# Substitutions in a minibinder against a putative gamma-glutamylcyclotransferase

The target is a putative gamma-glutamylcyclotransferase.

Target sequence: MNGLFVYGTLRFPEVVGALLGRVPPMEPARAAGWRVRALPGVVYPGMVPDPRATADGMLIVGLTPAESALLDEYEGDLYEPRVIALDGGRSGRAYVWKGPTEERDWDPEAFAERHLAAYAEGCRAWRGTYR

Starting binder sequence: MSERETEEEKEERARKYARILLKLALKDKDEERAKRKARKMTRDDQERTYRFTKENLGEVYGELMEDILFNN

Predicted complex (target, then binder):
């Protein structure tokens, strides 16, 4: 029933499409009390609690159980899936970051400009191992 | 008595290794960890994983996998 709130690389249809082979419905969403930080040594971000911040992202609906399991495997153990409150009285599953962060916020426009194409291609390659 | 492992089972294991190693190298940017895992594989598994990657994912990823599997 809950959708998946995505705030980082998965907020881009190019990435979701590369991993799933389709782009499920996605709509803008926000999560008050969360902050999206850059992470050391990687181009993807982590979302952590911050009562003074609001995370912008997308809510993905209509994921199948197999698709959800694939995304869980792709994201890995450094994220903890949690149901969180979203603005507008909604809830969503989100991948909450468990590790250290840089102090700077993650910039989704910079990611899209500099990394998105190569990142999505890596996702397609990884998806090609799944069958 | 245990059954002999089929070619299909060996190919499935190679596919799983490619999945694990590519995530480590591409998403996690941790080629050293990928190489450490590769060093623990049998030579047959390494060769099958390389062939799978090159044949199904193309030359660029085949070259990456070759480095992970054989330059460790």
């Amino acid at each position: 029933m809950n959708g998946l709130f995505v705030y980082g690389t998965l907020r881009f249809p190019e990435v979701v499409g590369a991993l799933l082979g389709r782009v499920p419905p996605m709509e803008p969403a926000r999560a008050a009390g969360w902050r999206v930080r850059a992470l050391p040594g990687v181009v993807y971000p982590g979302m952590v609690p911050d009562p003074r911040a609001t995370a912008d992202g997308m809510l993905i609906v209509g994921l199948t159980p197999a698709e959800s399991a694939l995304l869980d495997e792709y994201e890995g153990d450094l994220y903890e899936p949690r149901v969180i409150a979203l603005d507008g009285g909604r809830s969503g599953r989100a991948y909450v970051w468990k590790g250290p962060t840089e102090e700077r916020d993650w910039d989704p426009e910079a990611f899209a400009e500099r990394h998105l194409a190569a990142y999505a291609e890596g996702c397609r390659a990884w998806r090609g191992t799944y069958r | 008595m245990s059954e002999r492992e089929t070619e299909e089972e060996k190919e499935e294991r190679a596919r799983k290794y490619a999945r694990i190693l590519l995530k480590l190298a591409l998403k996690d940017k941790d080629e050293e960890r990928a190489k450490r895992k590769a060093r623990k594989m049998t030579r047959d598994d390494q060769e099958r994983t390389y062939r799978f990657t090159k044949e199904n994912l193309g030359e660029v990823y085949g070259e990456l996998m070759e480095d992970i599997l054989f330059n460790n």

All structures here are computed, and the effects on binding are estimates that no experiment has tested.

1. The first mutant combines I20K and L26Q in binder helix 1 with D44E in helix 3. Leu26 grazes target Gly122, while the other two make no lasting contact. Predicted binding is reduced, and the starting design remains the current lead. None of the new residues engages the target. Losing a small nonpolar contact may matter, but the substitutions are not separated.

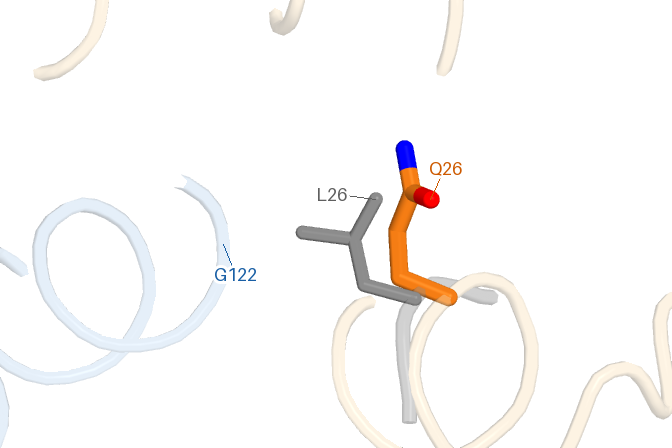
L26Q beside target Gly122, with the old side chain in gray, the new one in orange and the target in blue. Only one of the repeated predictions is pictured each time, with dashes for its possible hydrogen bonds; the description keeps to bonds found in a majority of the models.

2. R19S, K23N, L26N and K27W all fall in helix 1. Binder Arg19 packs against and hydrogen-bonds to target Trp126, Thr129 and Tyr130; Lys23 rests on target Tyr74, and Leu26 skims Gly122. Binder Lys27 lies against target Tyr44 and Tyr74 and forms a salt bridge with Glu75. The modelled interaction gets much weaker. No reliable binding mode emerges, plausibly because so much packing and polar bonding is removed together.

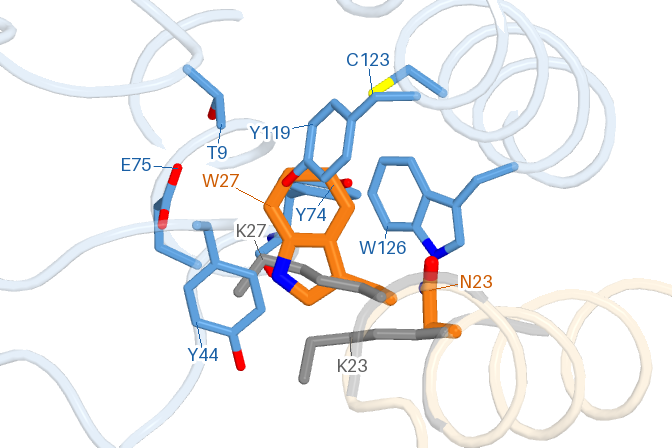
K27W and K23N superimposed on the current lead's pose, near target Tyr44, Tyr74, Glu75 and Trp126.

3. R19K alone replaces the arginine that meets target Trp126, Thr129 and Tyr130. Predicted binding is sharply reduced, and the binder's placement becomes uncertain. Since lysine is also positive, charge appears insufficient. Arginine's flat guanidinium group can lie against aromatic rings while donating hydrogen bonds in several directions, which lysine imitates poorly.

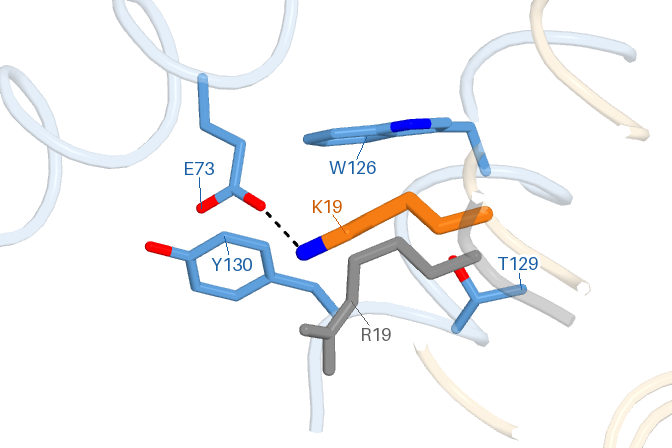
R19K among target Glu73, Trp126, Thr129 and Tyr130.

4. R15T and A18R in helix 1 accompany L57N in helix 3. Binder Arg15 contacts target Thr129 and Arg131 and hydrogen-bonds to the Thr129 backbone; Ala18 brushes that threonine, and Leu57 covers target Gly128. The result is a large reduction in predicted binding. New contacts cannot be assigned, but a polar asparagine may be a poor cover for glycine, and arginine may crowd the alanine's space.

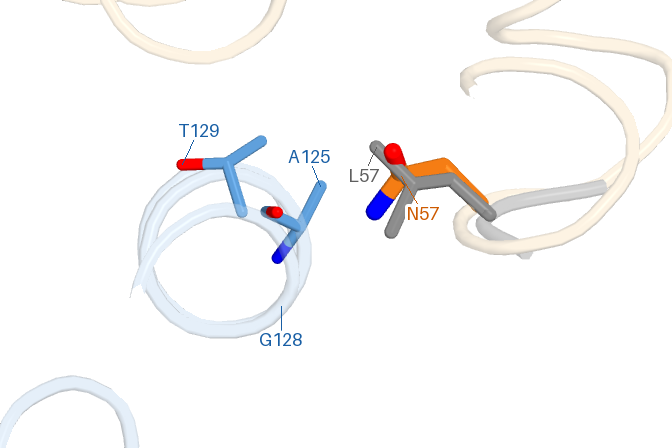
L57N overlaid on the current lead's pose, with target Ala125, Gly128 and Thr129.

5. R15Y, A18H and L57F place rings at the same binder positions, facing target Gly128, Thr129 and Arg131. The modelled interaction again becomes far weaker, with no dependable arrangement of the chains. Rigid rings may fit poorly against this target helix, although no single substitution can be blamed.

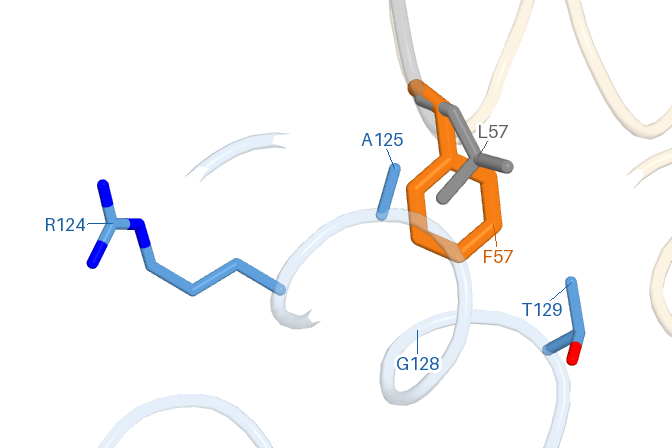
L57F overlaid on the current lead's pose, with target Arg124, Ala125, Gly128 and Thr129.

6. K23L and K27W replace the binder lysines that flank target Tyr74, while Y61I replaces the helix 4 tyrosine resting on target Ala125. Predicted binding is greatly reduced, and the complex is poorly defined. Tryptophan cannot keep the salt bridge to target Glu75, a possible liability shared with mutant 2.

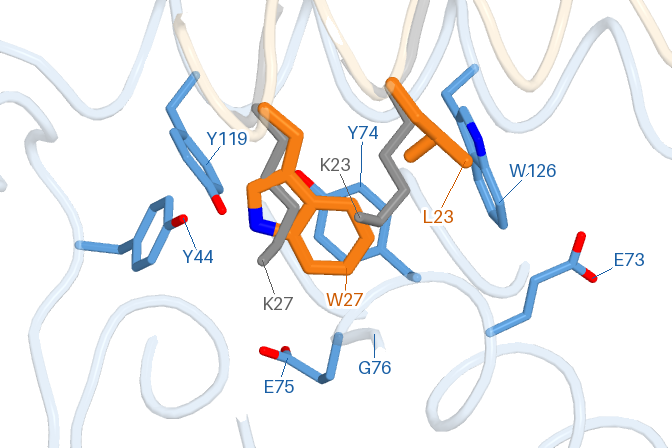
K27W and K23L superimposed on the current lead's pose, near target Tyr44, Glu73, Tyr74 and Glu75.

7. This mutant carries D28E in a loop, T53S in helix 3 and Y61K. Binder Asp28 hydrogen-bonds to target Tyr44, Thr53 has no persistent partner, and Tyr61 meets target Ala125. The modelled interaction weakens markedly. Its geometry is unresolved, though placing a charge against the alanine methyl group is one plausible cost.

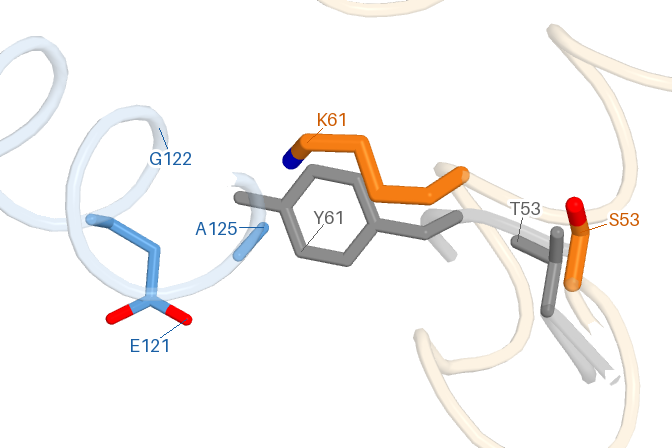
Y61K and T53S, shown with target Glu121, Gly122 and Ala125.

8. Y61F removes only the hydroxyl from the ring over target Ala125. Predicted binding is essentially unchanged, and the substitution is not adopted. Binder Phe61 contacts target Glu121 and Gly122 as well as Ala125, suggesting that the ring does the packing and the hydroxyl is dispensable.

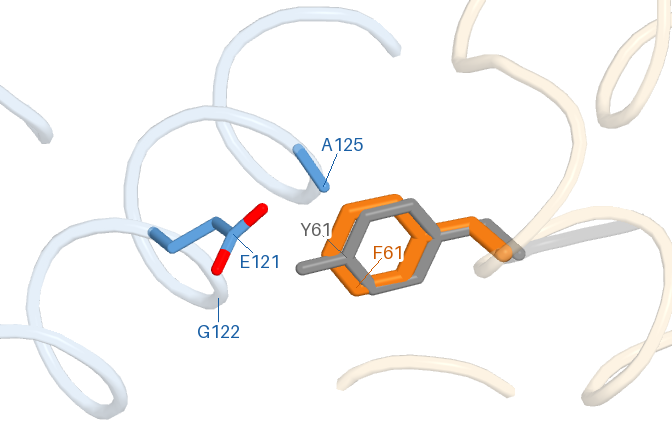
Y61F beside target Glu121, Gly122 and Ala125.

9. F52M alters a helix 3 residue that leans on target Thr129. Predicted binding is strongly reduced, leaving no trustworthy docked structure. Methionine is also nonpolar, so the ring's shape and rigidity probably matter, either against the threonine or within the binder's own fold.

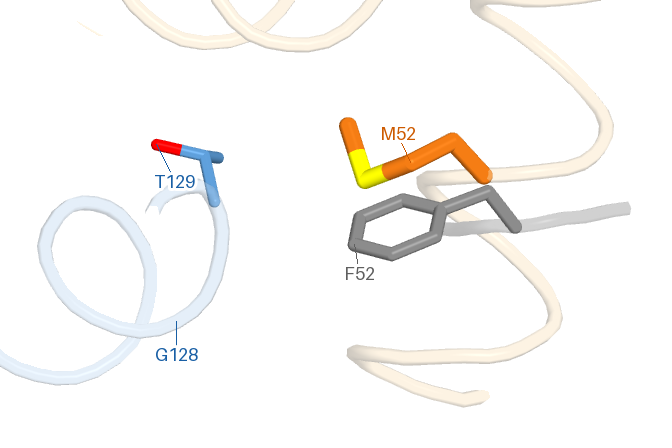
F52M near target Gly128 and Thr129.

10. Y61R exchanges the ring on target Ala125 for arginine. A much weaker modelled interaction follows, without a settled orientation. Set beside the neutral Y61F, this suggests that the shallow patch prefers an aromatic face to a flexible, charged chain.

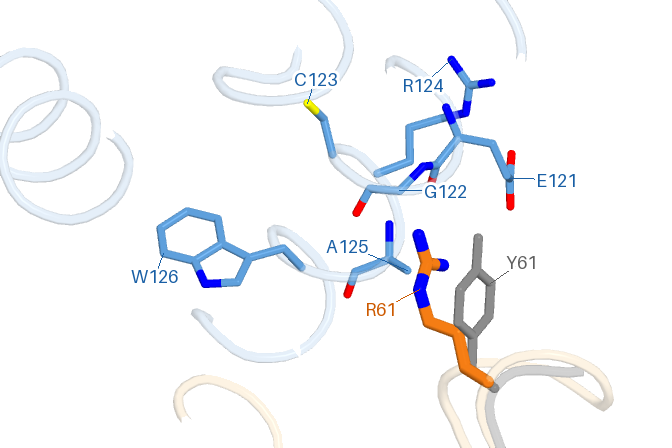
Y61R overlaid on the current lead's pose, along target Glu121 through Trp126.

11. A25V enlarges a helix 1 residue that has no sustained contact with the target. Predicted binding is improved, and this mutant becomes the current lead. Binder Val25 also makes no steady contact, so its own interactions do not explain the gain. It may adjust the binder's internal packing; in this model, binder Arg19 also forms a salt bridge with target Glu73.

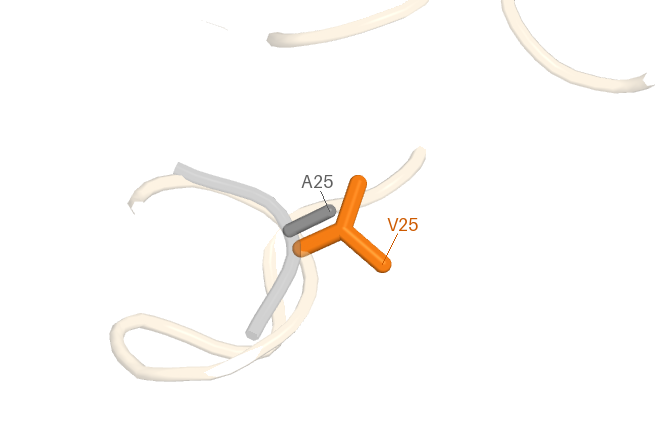
A25V, with no target residue near enough to be drawn.

12. The loop substitutions M41L and G58P join Q46K and L57F in helix 3. Of the original residues, only Leu57 consistently touches the target, at Gly128. The modelled interaction gets far weaker, and new contacts are uncertain. L57F recurs from mutant 5 and may be too bulky, but proline could equally distort a turn that needs glycine.

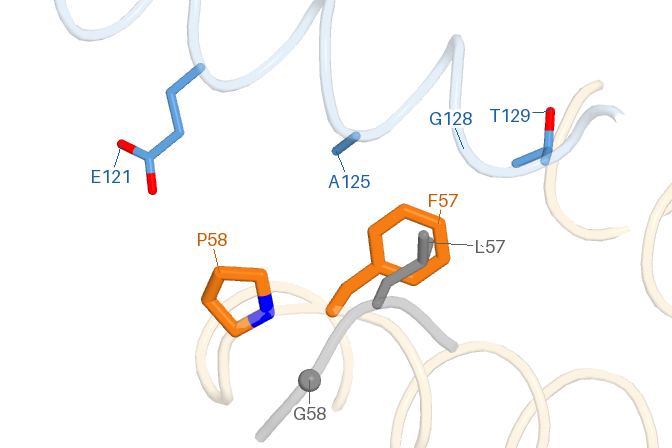
L57F and G58P with target Glu121, Ala125, Gly128 and Thr129.

13. A18N, R19T, L57S and Y61K change binder residues lying along the target from Ala125 to Tyr130, including the arginine paired with target Glu73. Predicted binding is heavily reduced. The binder finds no clear seat, consistent with the sensitivity of its positions 19 and 61 to single substitutions.

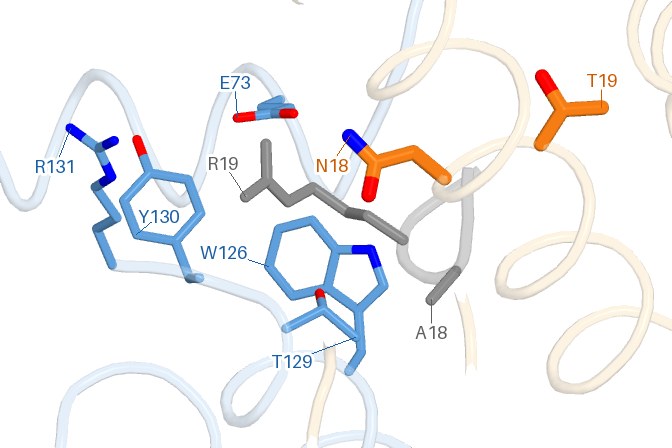
R19T and A18N superimposed on the current lead's pose, near target Glu73, Trp126, Thr129 and Tyr130.

14. R15H, L22W, D28V and Y61K come next. Binder Arg15 lies against target Thr129 and Arg131, and Leu22 in helix 1 lightly touches target Ala125 and Thr129. Binder Asp28 bonds to target Tyr44, and Tyr61 covers target Ala125. The modelled interaction is much weaker, with no credible placement. Y61K again puts charge where arginine was poorly tolerated, though the other substitutions may contribute.

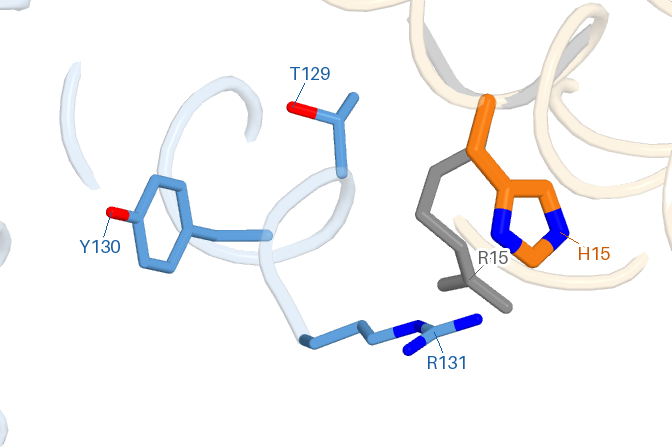
R15H overlaid on the current lead's pose, with target Thr129, Tyr130 and Arg131.

15. D28E and K29P alter the loop after helix 1, together with Y61F. Binder Asp28 bonds to target Tyr44, Lys29 rests on target Val42, and Tyr61 on target Ala125. The modelled interaction gets stronger, and all three join A25V in the current lead. Glu28 gives up the hydrogen bond, Pro29 sits against target Gly41 and Val42, and Phe61 repeats its contacts from mutant 8. Binder Lys23 gains a hydrogen bond to the target Glu73 backbone, and Leu57 reaches target Ala125. Binder Lys27 loses its bond to the target Glu75 backbone but bonds through its own backbone to Tyr44. Because Y61F alone was neutral earlier, loop stiffening by proline is an attractive explanation, although no mutant isolates it.

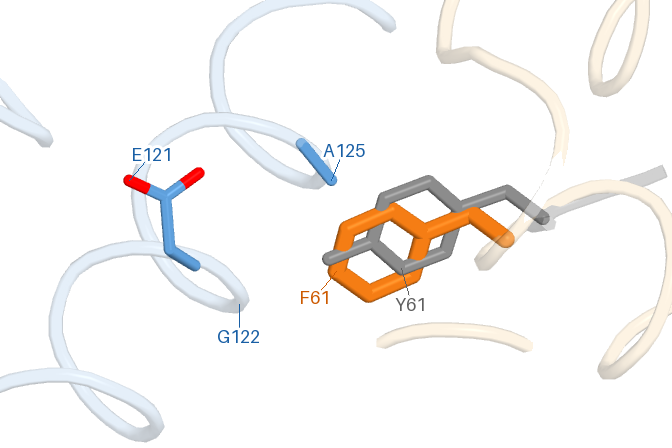
Y61F with target Glu121, Gly122 and Ala125.

16. R15W, A18T and R19L replace the helix 1 residues gathered around target Thr129, whose contacts extend to Trp126, Tyr130 and Arg131. Predicted binding is severely reduced, and no bound geometry can be trusted. Leucine lacks arginine's side-chain hydrogen bonds, a likely cost given mutant 3.

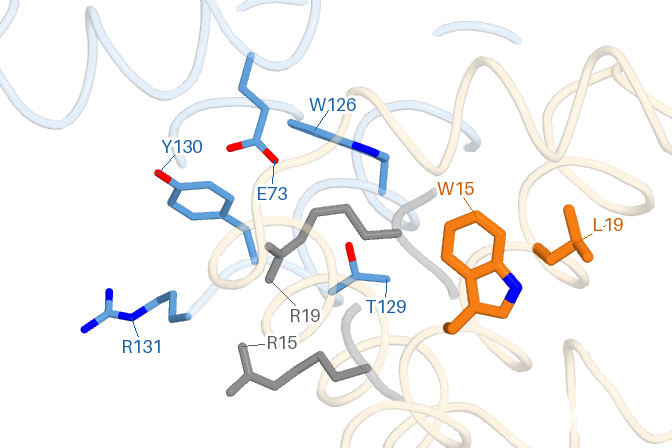
R19L and R15W superimposed on the current lead's pose, near target Trp126, Thr129, Tyr130 and Arg131.

17. T6R in helix 1, T42S in a loop, D44E in helix 3 and V60K in helix 4 all replace residues without stable target contacts. Predicted binding is improved, and all four are kept. Only Lys60 engages the target, lying against Glu121 and forming a salt bridge with it. This charge pair at the rim is the likeliest reason, though the other substitutions may help indirectly.

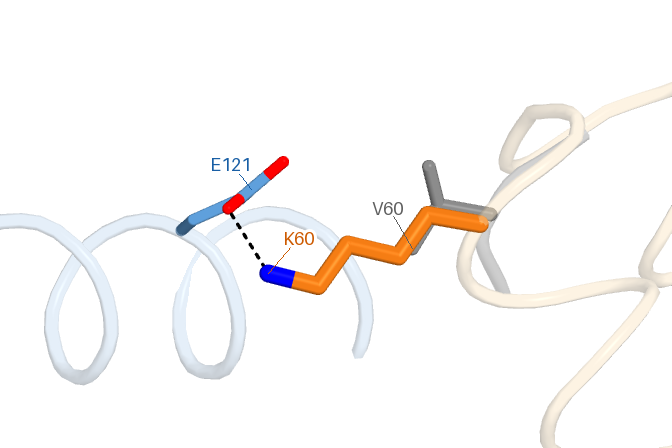
V60K beside target Glu121.

Mutant 17 is the best design overall, carrying T6R, A25V, D28E, K29P, T42S, D44E, V60K and Y61F. Its predicted binding is greatly improved over the start, and its interface is modelled with confidence.

Final binder sequence: MSEREREEEKEERARKYARILLKLVLKEPDEERAKRKARKMSREDQERTYRFTKENLGEKFGELMEDILFNN

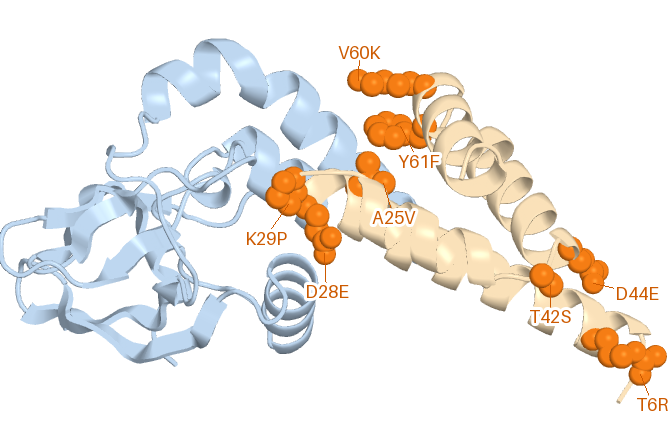
The final complex, with the target in pale blue, the binder in pale orange and side chains that differ from the start as orange spheres.

For this target, the predictions favor arginine at binder position 19, against target Trp126, Thr129 and Tyr130, and aromatic rings at positions 52 and 61, over target Thr129 and Ala125. Single substitutions support these preferences. In the model, binder leucines 22, 26 and 57 cover the same target helix, whose glycines and alanine allow close approach, and binder Arg15 lies at its end. Binder lysines 23 and 27 supply packing and polar bonds around target Tyr44 and Glu73 to Glu75.

The predictions also favor valine at binder position 25 and, on evidence from combined substitutions only, proline at 29 beside target Val42 and lysine at 60 opposite target Glu121. They argue against charge at binder position 61, against changing several helical contact residues together, and against assuming that lysine can replace Arg19 or methionine can replace Phe52.